Researcher: The target is a YdhG-like domain-containing protein, with the sequence MSKPAPNEQVTQHIAKMTPQVAQTMQAIREVILESSPEIDEHIKWNSPAFYYTGEMKAFDAKEYKRDLVVYNLRKNGSIMLVFPTGATINDTTGILEGNYTDGRRMITVTNITDLQNKKQALQTVIKQWLDLIEK

The starting minibinder is MKISESQLRRLIRKILREAIEEDLDIFGIISALRAADKYEPEDSAEAFDRLVQEIYNEVKAEMAQ

Computed backbone of the complex, before any changes:
């Protein structure tokens, strides 16, 4: 049998979750993907991950410059969104968590209601991240 | 800031075990990749991904028992 496409692998991963977690993961996935046609998805580090597909300057792969965000599922059922280079964003919304010197930032989403409250700020920081990509 | 391969593996294992204990697997993986780059900057990103994934799988298997 042929290997599933990357988007099918994300769907299959979400389908393994409890109903409430799956609904939250799917809703976040939709919010992220609708932010730009240049964002695509795959499984990275055994988790749903989203990356920039467009043109950009050559970079060292170790810099993770295409990697927008990766899901980190917590035992309590919340999803922590980890932005490997989130510090590049001048976040006026205040939604990004953390102050790591290596540039990581996070947004924790506890459920669908929490996502609804955070949706506009999340899409704002995603668009800010995309605007900073050097082409 | 050179360390041996076994010292690097031990550091990565410690990073990953601590992160997994706190439900921060992805956070820990990123930390481990950055540690590998710090101590072995000549290696490729692909080599780091393989190393960190190998150790992550070992730690997860240990902790499942």
């Amino acid at each position: 049998m042929s290997k599933p496409a990357p988007n099918e692998q994300v769907t299959q991963h979400i389908a393994k979750m409890t109903p409430q977690v799956a609904q939250t993961m799917q809703a976040i996935r939709e919010v992220i993907l609708e932010s730009s046609p240049e964002i695509d998805e795959h499984i990275k580090w055994n988790s749903p991950a989203f990356y920039y597909t467009g043109e950009m300057k050559a970079f060292d792969a170790k810099e993770y410059k295409r990697d927008l965000v990766v899901y980190n599922l917590r035992k309590n059922g919340s999803i922590m969104l980890v932005f490997p280079t989130g510090a590049t964003i001048n976040d006026t919304t205040g939604i990004l968590e953390g102050n790591y010197t290596d540039g990581r930032r996070m947004i924790t989403v506890t459920n669908i209601t929490d996502l609804q409250n955070k949706k506009q700020a999340l899409q704002t920081v995603i668009k800010q991240w995309l605007d900073l990509i050097e082409k | 800031m050179k360390i041996s391969e076994s010292q690097l593996r031990r550091l990565i294992r410690k990073i990953l075990r601590e992160a997994i204990e706190e439900d921060l697997d992805i956070f820990g993986i990123i930390s481990a990749l950055r540690a590998a780059d710090k101590y072995e900057p000549e290696d490729s990103a692909e080599a780091f991904d393989r190393l960190v994934q190998e150790i992550y799988n070992e730690v997860k298997a240990e902790m499942a028992q």

Modeller: All structures and binding changes here are computer predictions, not laboratory measurements.

Researcher: The first step is F48L, in the binder's third helix, where Phe48 packs against the target's Lys62. What happens?

Modeller: It ranks better and becomes the current lead. Leucine keeps the Lys62 contact, so an aromatic ring seems unnecessary, though the contacts don't explain the gain.

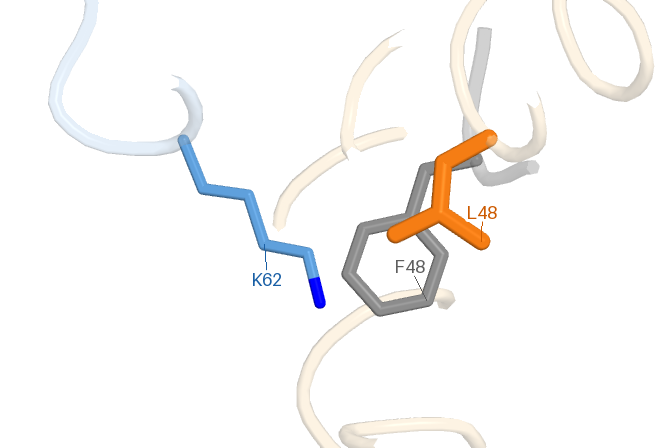
F48L beside target Lys62, with the old side chain gray, the new one orange and target residues blue. Only one of the repeated predictions is pictured each time, with dashes for its possible hydrogen bonds; a bond that most other predictions lack is treated as absent in the text.

Researcher: Next come D25L and R34H, in the second helix. Asp25 hydrogen-bonds through its backbone to target Asn72, and Arg34 forms a salt bridge with target Asp102.

Modeller: Predicted affinity is far lower, with no reliable placement of the binder. Histidine is shorter and mostly uncharged, so it probably loses the salt bridge, but either mutation could be responsible.

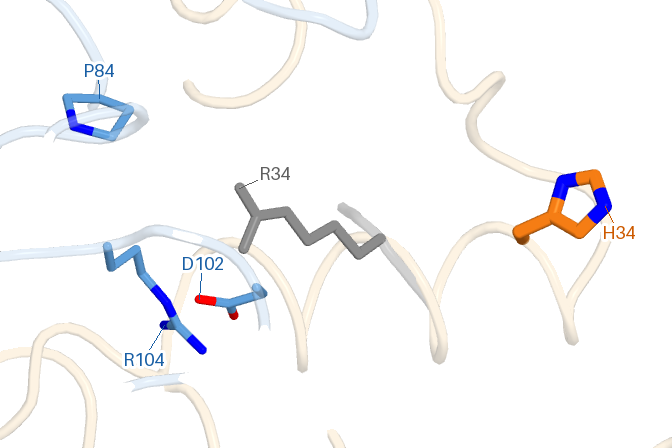
R34H overlaid on the earlier pose, near target Pro84, Asp102 and Arg104.

Researcher: What about L24N? Leu24, in the loop before the second helix, rests on target Met80.

Modeller: The modelled interface deteriorates sharply, and the pose becomes uncertain. Losing a hydrophobic contact may matter in this particular design, but that is a tentative explanation.

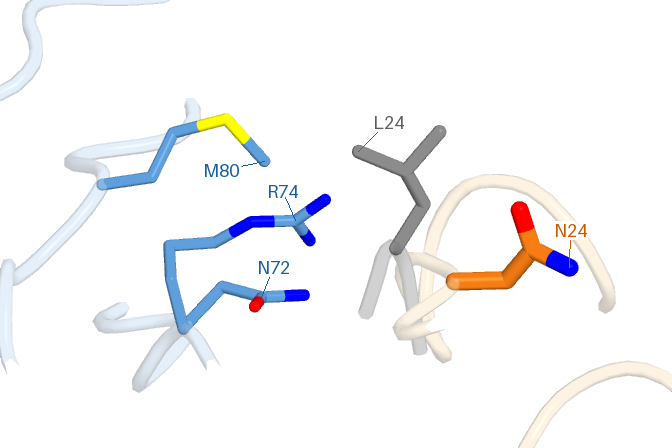
L24N with target Asn72, Arg74 and Met80.

Researcher: And I30G? Ile30, in the second helix, packs against the target's Trp45, Pro84 and Arg104.

Modeller: That is predicted to weaken binding greatly, leaving no dependable pose. Glycine removes the side chain covering this patch and may also loosen the helix.

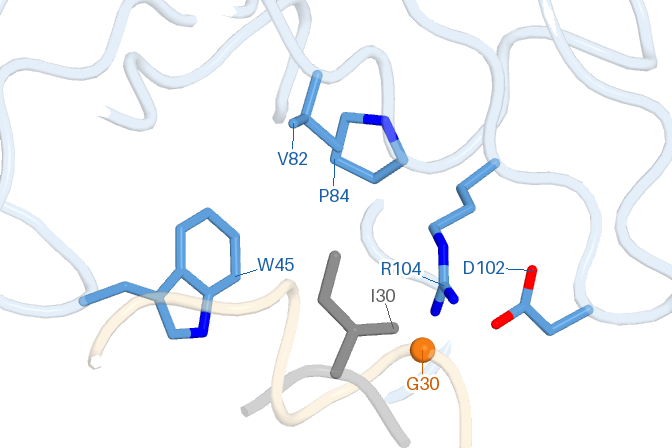
I30G among target Trp45, Val82, Pro84, Asp102 and Arg104.

Researcher: Now D25E with S31D. Asp25 has its backbone bond to target Asn72, while Ser31, further along the helix, hydrogen-bonds to target Arg104.

Modeller: The modelled interface improves, and both enter the current lead. Glu25 keeps the backbone bond, and Asp31 forms a salt bridge with Arg104, which plausibly outweighs lying near the target's negative Asp102. The binder's Gln53 and Tyr56 also reach target Asn46, while contacts with target Pro84 and Tyr64 drop away. Neither mutation is tested alone here.

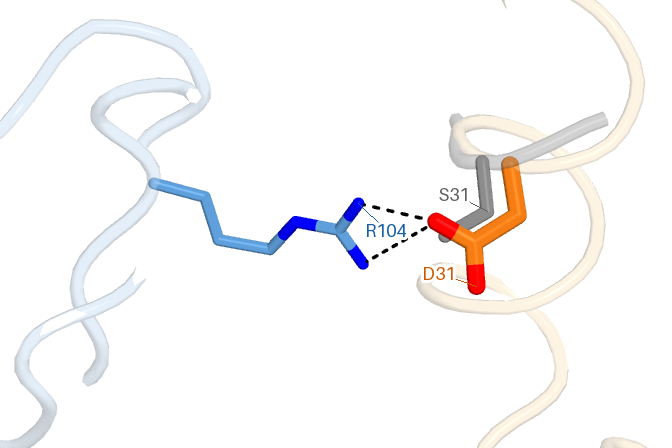
S31D beside target Arg104.

Researcher: Take E25R, I26V and L33Q together. Glu25 and Ile26 make backbone bonds to target Asn72. Ile26 also packs on the target's Trp45, Val70, Asn72 and Val82, and Leu33 on Trp45.

Modeller: This ranks far worse, without a credible pose. Reversing a charge, shrinking one hydrophobic side chain and making another polar could each contribute.

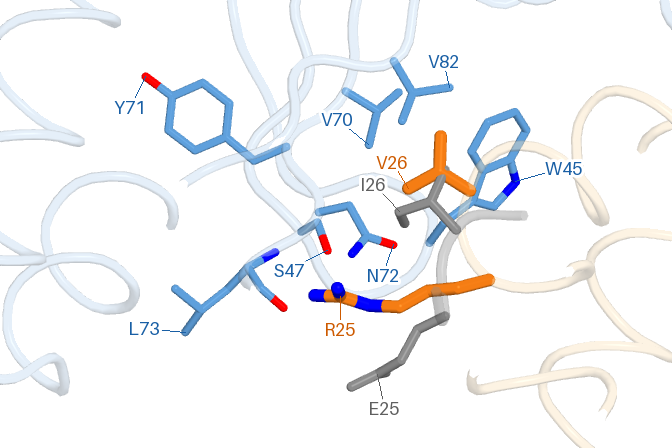
I26V and E25R overlaid on the earlier pose, near target Trp45, Val70, Asn72 and Val82.

Researcher: How do E21K and A45R fare? Glu21, in the first helix, grazes target Lys75, and Ala45, in the third, packs on target Ala61.

Modeller: Predicted affinity is lower. Lys21 finds no lasting partner. Arg45 hydrogen-bonds to the backbone of target Ala61 and packs on Lys62 and Tyr64, but approaches the target's Lys44. Adding positive charge near lysines may cost more than those contacts return.

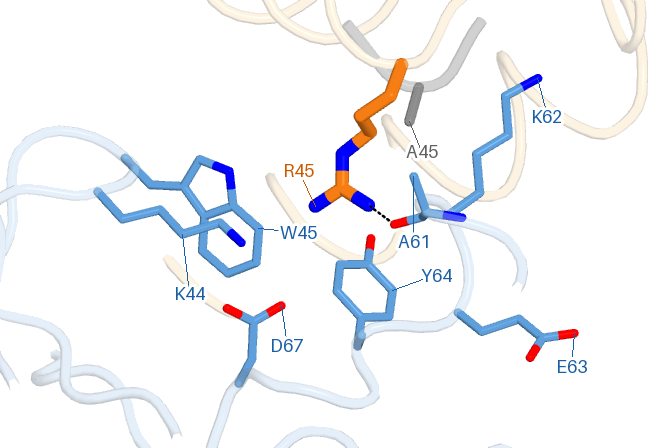
A45R near target Lys44, Ala61, Lys62 and Tyr64.

Researcher: What does L24N do in the current lead, where Leu24 still rests on target Met80?

Modeller: This time it ranks about the same, and isn't kept. Asn24 only brushes the target's Asn72, Arg74 and Met80. The leucine therefore looks dispensable now that D25E and S31D are present, perhaps because other contacts hold the pose.

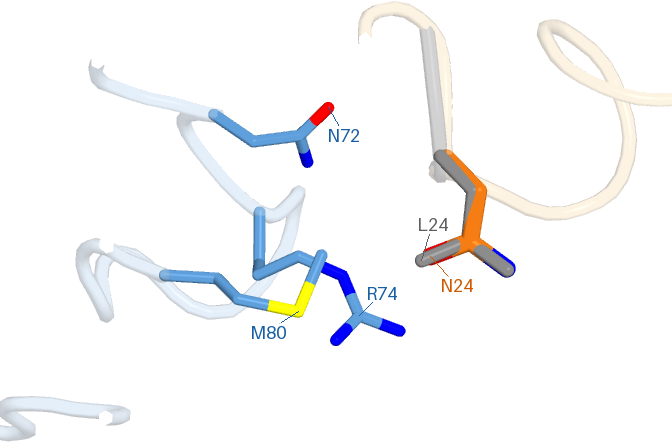
L24N alongside target Asn72, Arg74 and Met80.

Researcher: Then L24I with I26R. Leu24 touches target Met80, and Ile26 sits against target Trp45, Val70 and Val82.

Modeller: The pair is predicted to weaken binding severely, and no convincing pose emerges. I suspect Arg26, since it brings a long, charged side chain to a hydrophobic patch, while L24I is conservative.

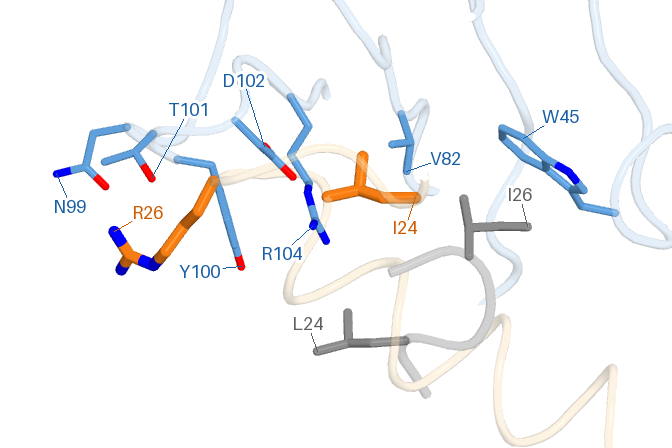
I26R and L24I overlaid on the earlier pose, near target Trp45, Val82, Tyr100 and Arg104.

Researcher: Suppose E25R and I26V come without L33Q. Both original residues bond to target Asn72, and Ile26 covers that hydrophobic patch.

Modeller: The design ranks far worse, and the binder shifts. The Asn72 bonds disappear, Val26 moves onto target Pro84, and Arg25 just skims target Tyr64. So the pair suffices for a large loss. Valine may underfill the patch, or arginine may suit this positively charged region poorly.

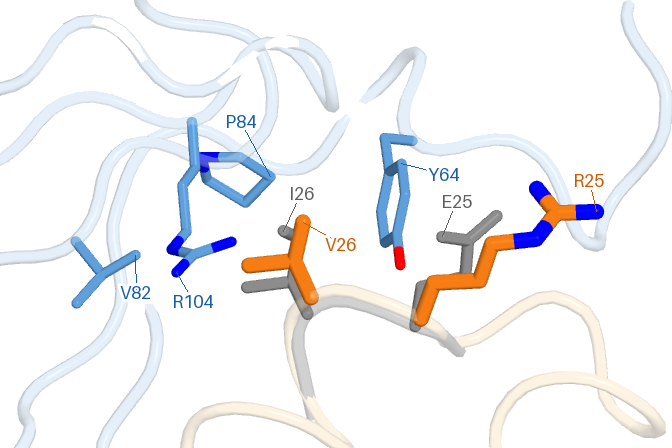
I26V and E25R with target Tyr64, Val82, Pro84 and Arg104, the old binder overlaid on the new pose.

Researcher: F27Y adds a hydroxyl in the second helix, where Phe27 packs on the target's Met80, Val82, Tyr100, Arg104 and Met106.

Modeller: Predicted affinity is much lower. Tyrosine keeps those partners and even makes a backbone bond to Arg104, so the contacts don't account for it. The extra hydroxyl may be hard to accommodate.

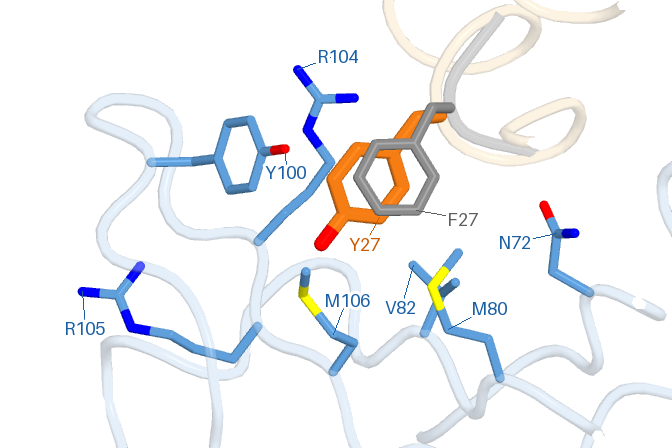
F27Y among target Met80, Val82, Tyr100, Arg104 and Met106.

Researcher: Consider D23E, I26W and I29L. Asp23, in the loop, hydrogen-bonds to target Asn72, Arg74 and Lys75. Ile26 and Ile29 share target Trp45.

Modeller: The modelled interface deteriorates greatly, with no trustworthy pose. Tryptophan may be too bulky, glutamate may overreach, and leucine has a different shape. Their effects can't be separated.

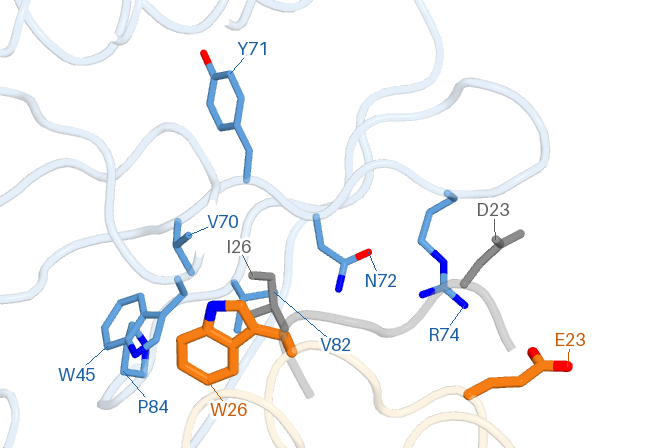
I26W and D23E near target Trp45, Val70, Asn72, Arg74 and Val82.

Researcher: And F27R, replacing the ring that lies against target Met80, Tyr100 and Arg104?

Modeller: It ranks far worse, and the binder's position is unresolved. A positive charge beside the target's Arg104 and its hydrophobic neighbours is a likely mismatch.

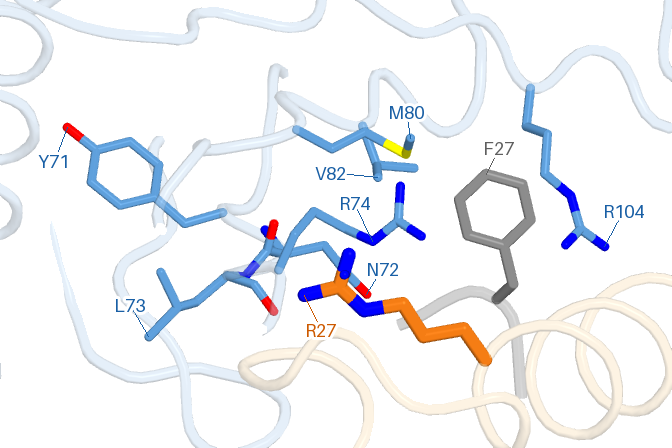
F27R overlaid on the earlier pose, near target Met80, Val82 and Arg104.

Researcher: S44R lies in the loop before the third helix. Ser44 makes only glancing contact with target Lys62.

Modeller: It is predicted to weaken binding substantially. Arg44 gains no stable contact, and the binder's Pro41 and Asp43 lose their backbone bonds to Lys62. Arginine may reshape the loop or repel the lysine, so even a peripheral residue can matter.

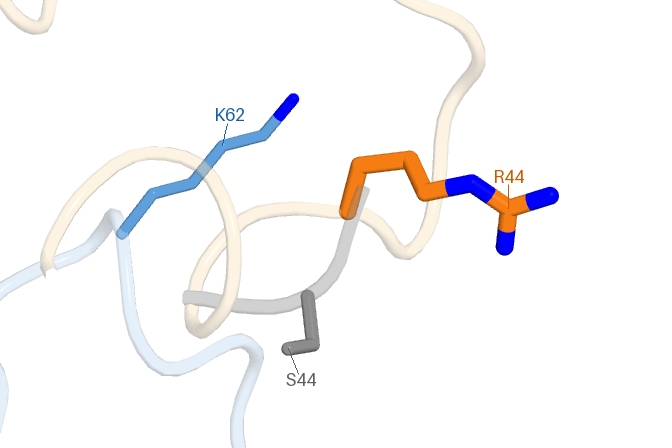
S44R beside target Lys62.

Researcher: Now L24N, F27N and D49E. Leu24 rests on target Met80, Phe27 spans the target's surface from Met80 to Arg104, and Asp49, in the third helix, scarcely reaches target Trp45.

Modeller: Predicted affinity is higher, and all three join the current lead. Asn24 makes only light contact. Asn27 packs on target Tyr100 and hydrogen-bonds to Arg104 through both backbone and side chain. The longer Glu49 forms a salt bridge with target Lys44, and hydrogen-bonds to and packs on target Tyr64. The binder's Arg34 also gains a bond to the backbone of target Lys62. These polar contacts may outweigh the lost hydrophobic packing, though no single mutation can be credited.

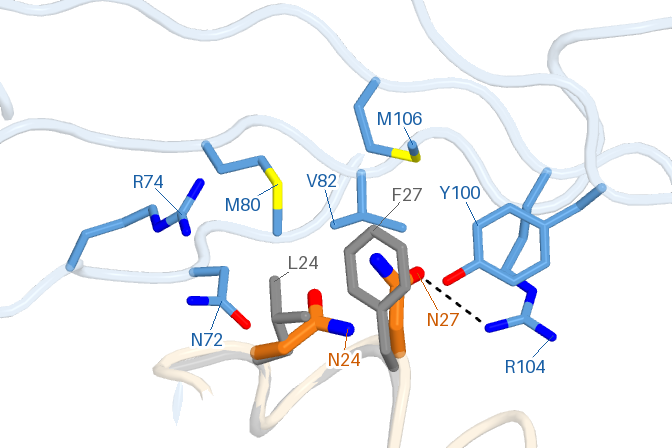
F27N and L24N with target Met80, Tyr100, Arg104 and Met106.

Researcher: What of N27D with L33E? Asn27 bonds to target Arg104, and Leu33 lies on target Trp45.

Modeller: They rank far worse, with no well-defined pose. Aspartate might seem suited to Arg104, but the target's Asp102 and the binder's Asp31 are nearby. Glutamate also puts charge against the tryptophan. Either could be the cause.

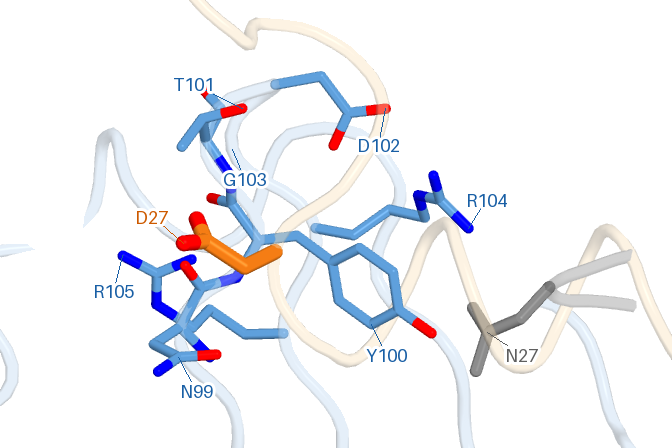
N27D overlaid on the earlier pose, near target Tyr100, Asp102 and Arg104.

Researcher: E25D restores the starting residue, where Glu25 makes its backbone bond to target Asn72.

Modeller: Predicted affinity is essentially unchanged, so Glu25 stays. The bond persists, and the binder's Asn57 picks up a hydrogen bond to target Asn46. Either acid appears to serve, hinting that S31D drove the earlier gain, although the background now differs.

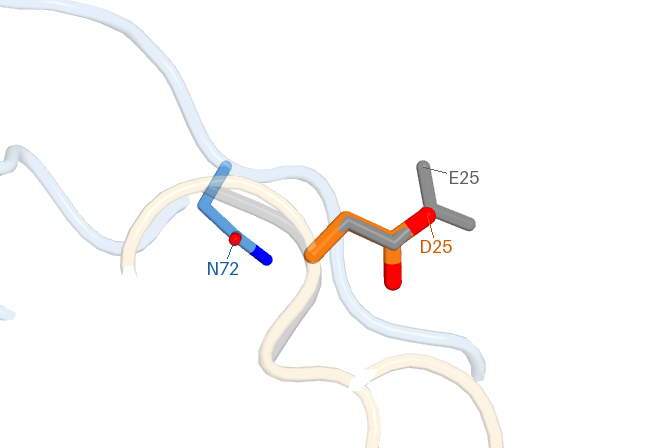
E25D beside target Asn72.

Researcher: How about I20V, E40P and D43N? Ile20, in the first helix, grazes target Lys75. In the loop before the third helix, Glu40 brushes target Lys62 and Asp43 bonds to it through its backbone.

Modeller: The modelled interface deteriorates markedly, and the pose is unreliable. Proline could distort the loop, and removing acids could reduce attraction to Lys62, but no cause is isolated.

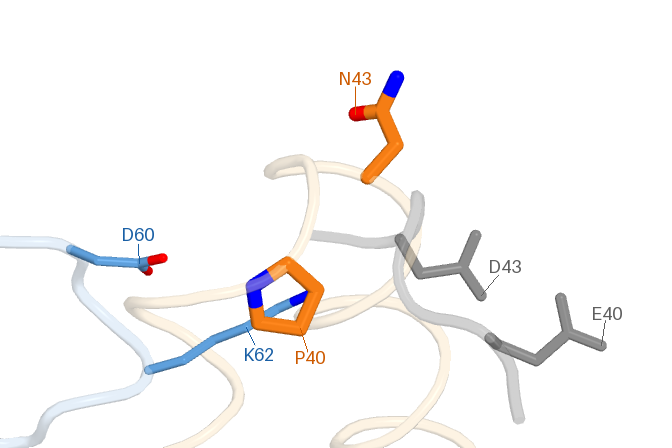
D43N and E40P overlaid on the earlier pose, near target Asp60 and Lys62.

Researcher: And D23L with E40A? Asp23 bonds to target Asn72, Arg74 and Lys75, while Glu40 lightly touches target Lys62.

Modeller: Predicted affinity is far lower, with no secure placement. Leucine cannot make side-chain hydrogen bonds, so I suspect D23L, though both mutations remove negative charge near target lysines.

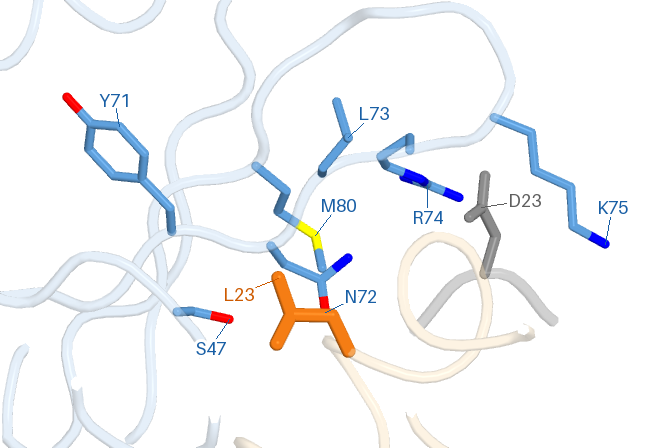
D23L overlaid on the earlier pose, near target Asn72, Arg74 and Lys75.

Researcher: Which design comes out best overall?

Modeller: The one carrying L24N, D25E, F27N, S31D, F48L and D49E. It ranks far better than the start, with a confidently predicted interface. Its sequence is MKISESQLRRLIRKILREAIEEDNEINGIIDALRAADKYEPEDSAEALERLVQEIYNEVKAEMAQ

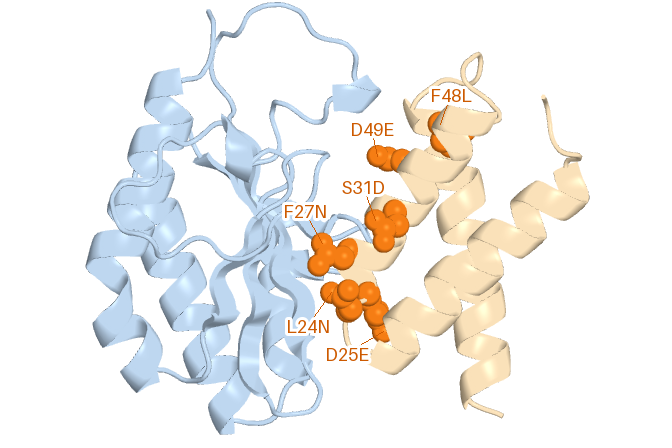
The final complex, with the target pale blue, the binder pale orange and side chains that differ from the start as orange spheres.

Researcher: What does this target want from a binder?

Modeller: The predictions favor a hydrophobic helix face of Ile26, Ile29, Ile30 and Leu33 against target Trp45, with Ile26 also reaching Val70 and Val82. Beside it, binder Asp23 and the backbone at 25 and 26 hold the target's Asn72 region. Position 25 takes either acid, and 24 can be polar in the later designs.

Around that core, they favor complementary charges: binder Asp31 with target Arg104, Arg34 with Asp102, Asp37 with Lys62, and Glu49 with Lys44. Binder position 27 accommodates phenylalanine or, alongside other mutations, asparagine. The loop holding Pro41 and Asp43 should keep its backbone bonds to target Lys62.

They disfavor glycine at binder position 30, tyrosine or arginine at 27, and arginine at 44. On less direct evidence from combined mutations, avoid replacing Asp23 or Ile26, making Leu33 polar, or adding positive charge near the target's lysines and arginines.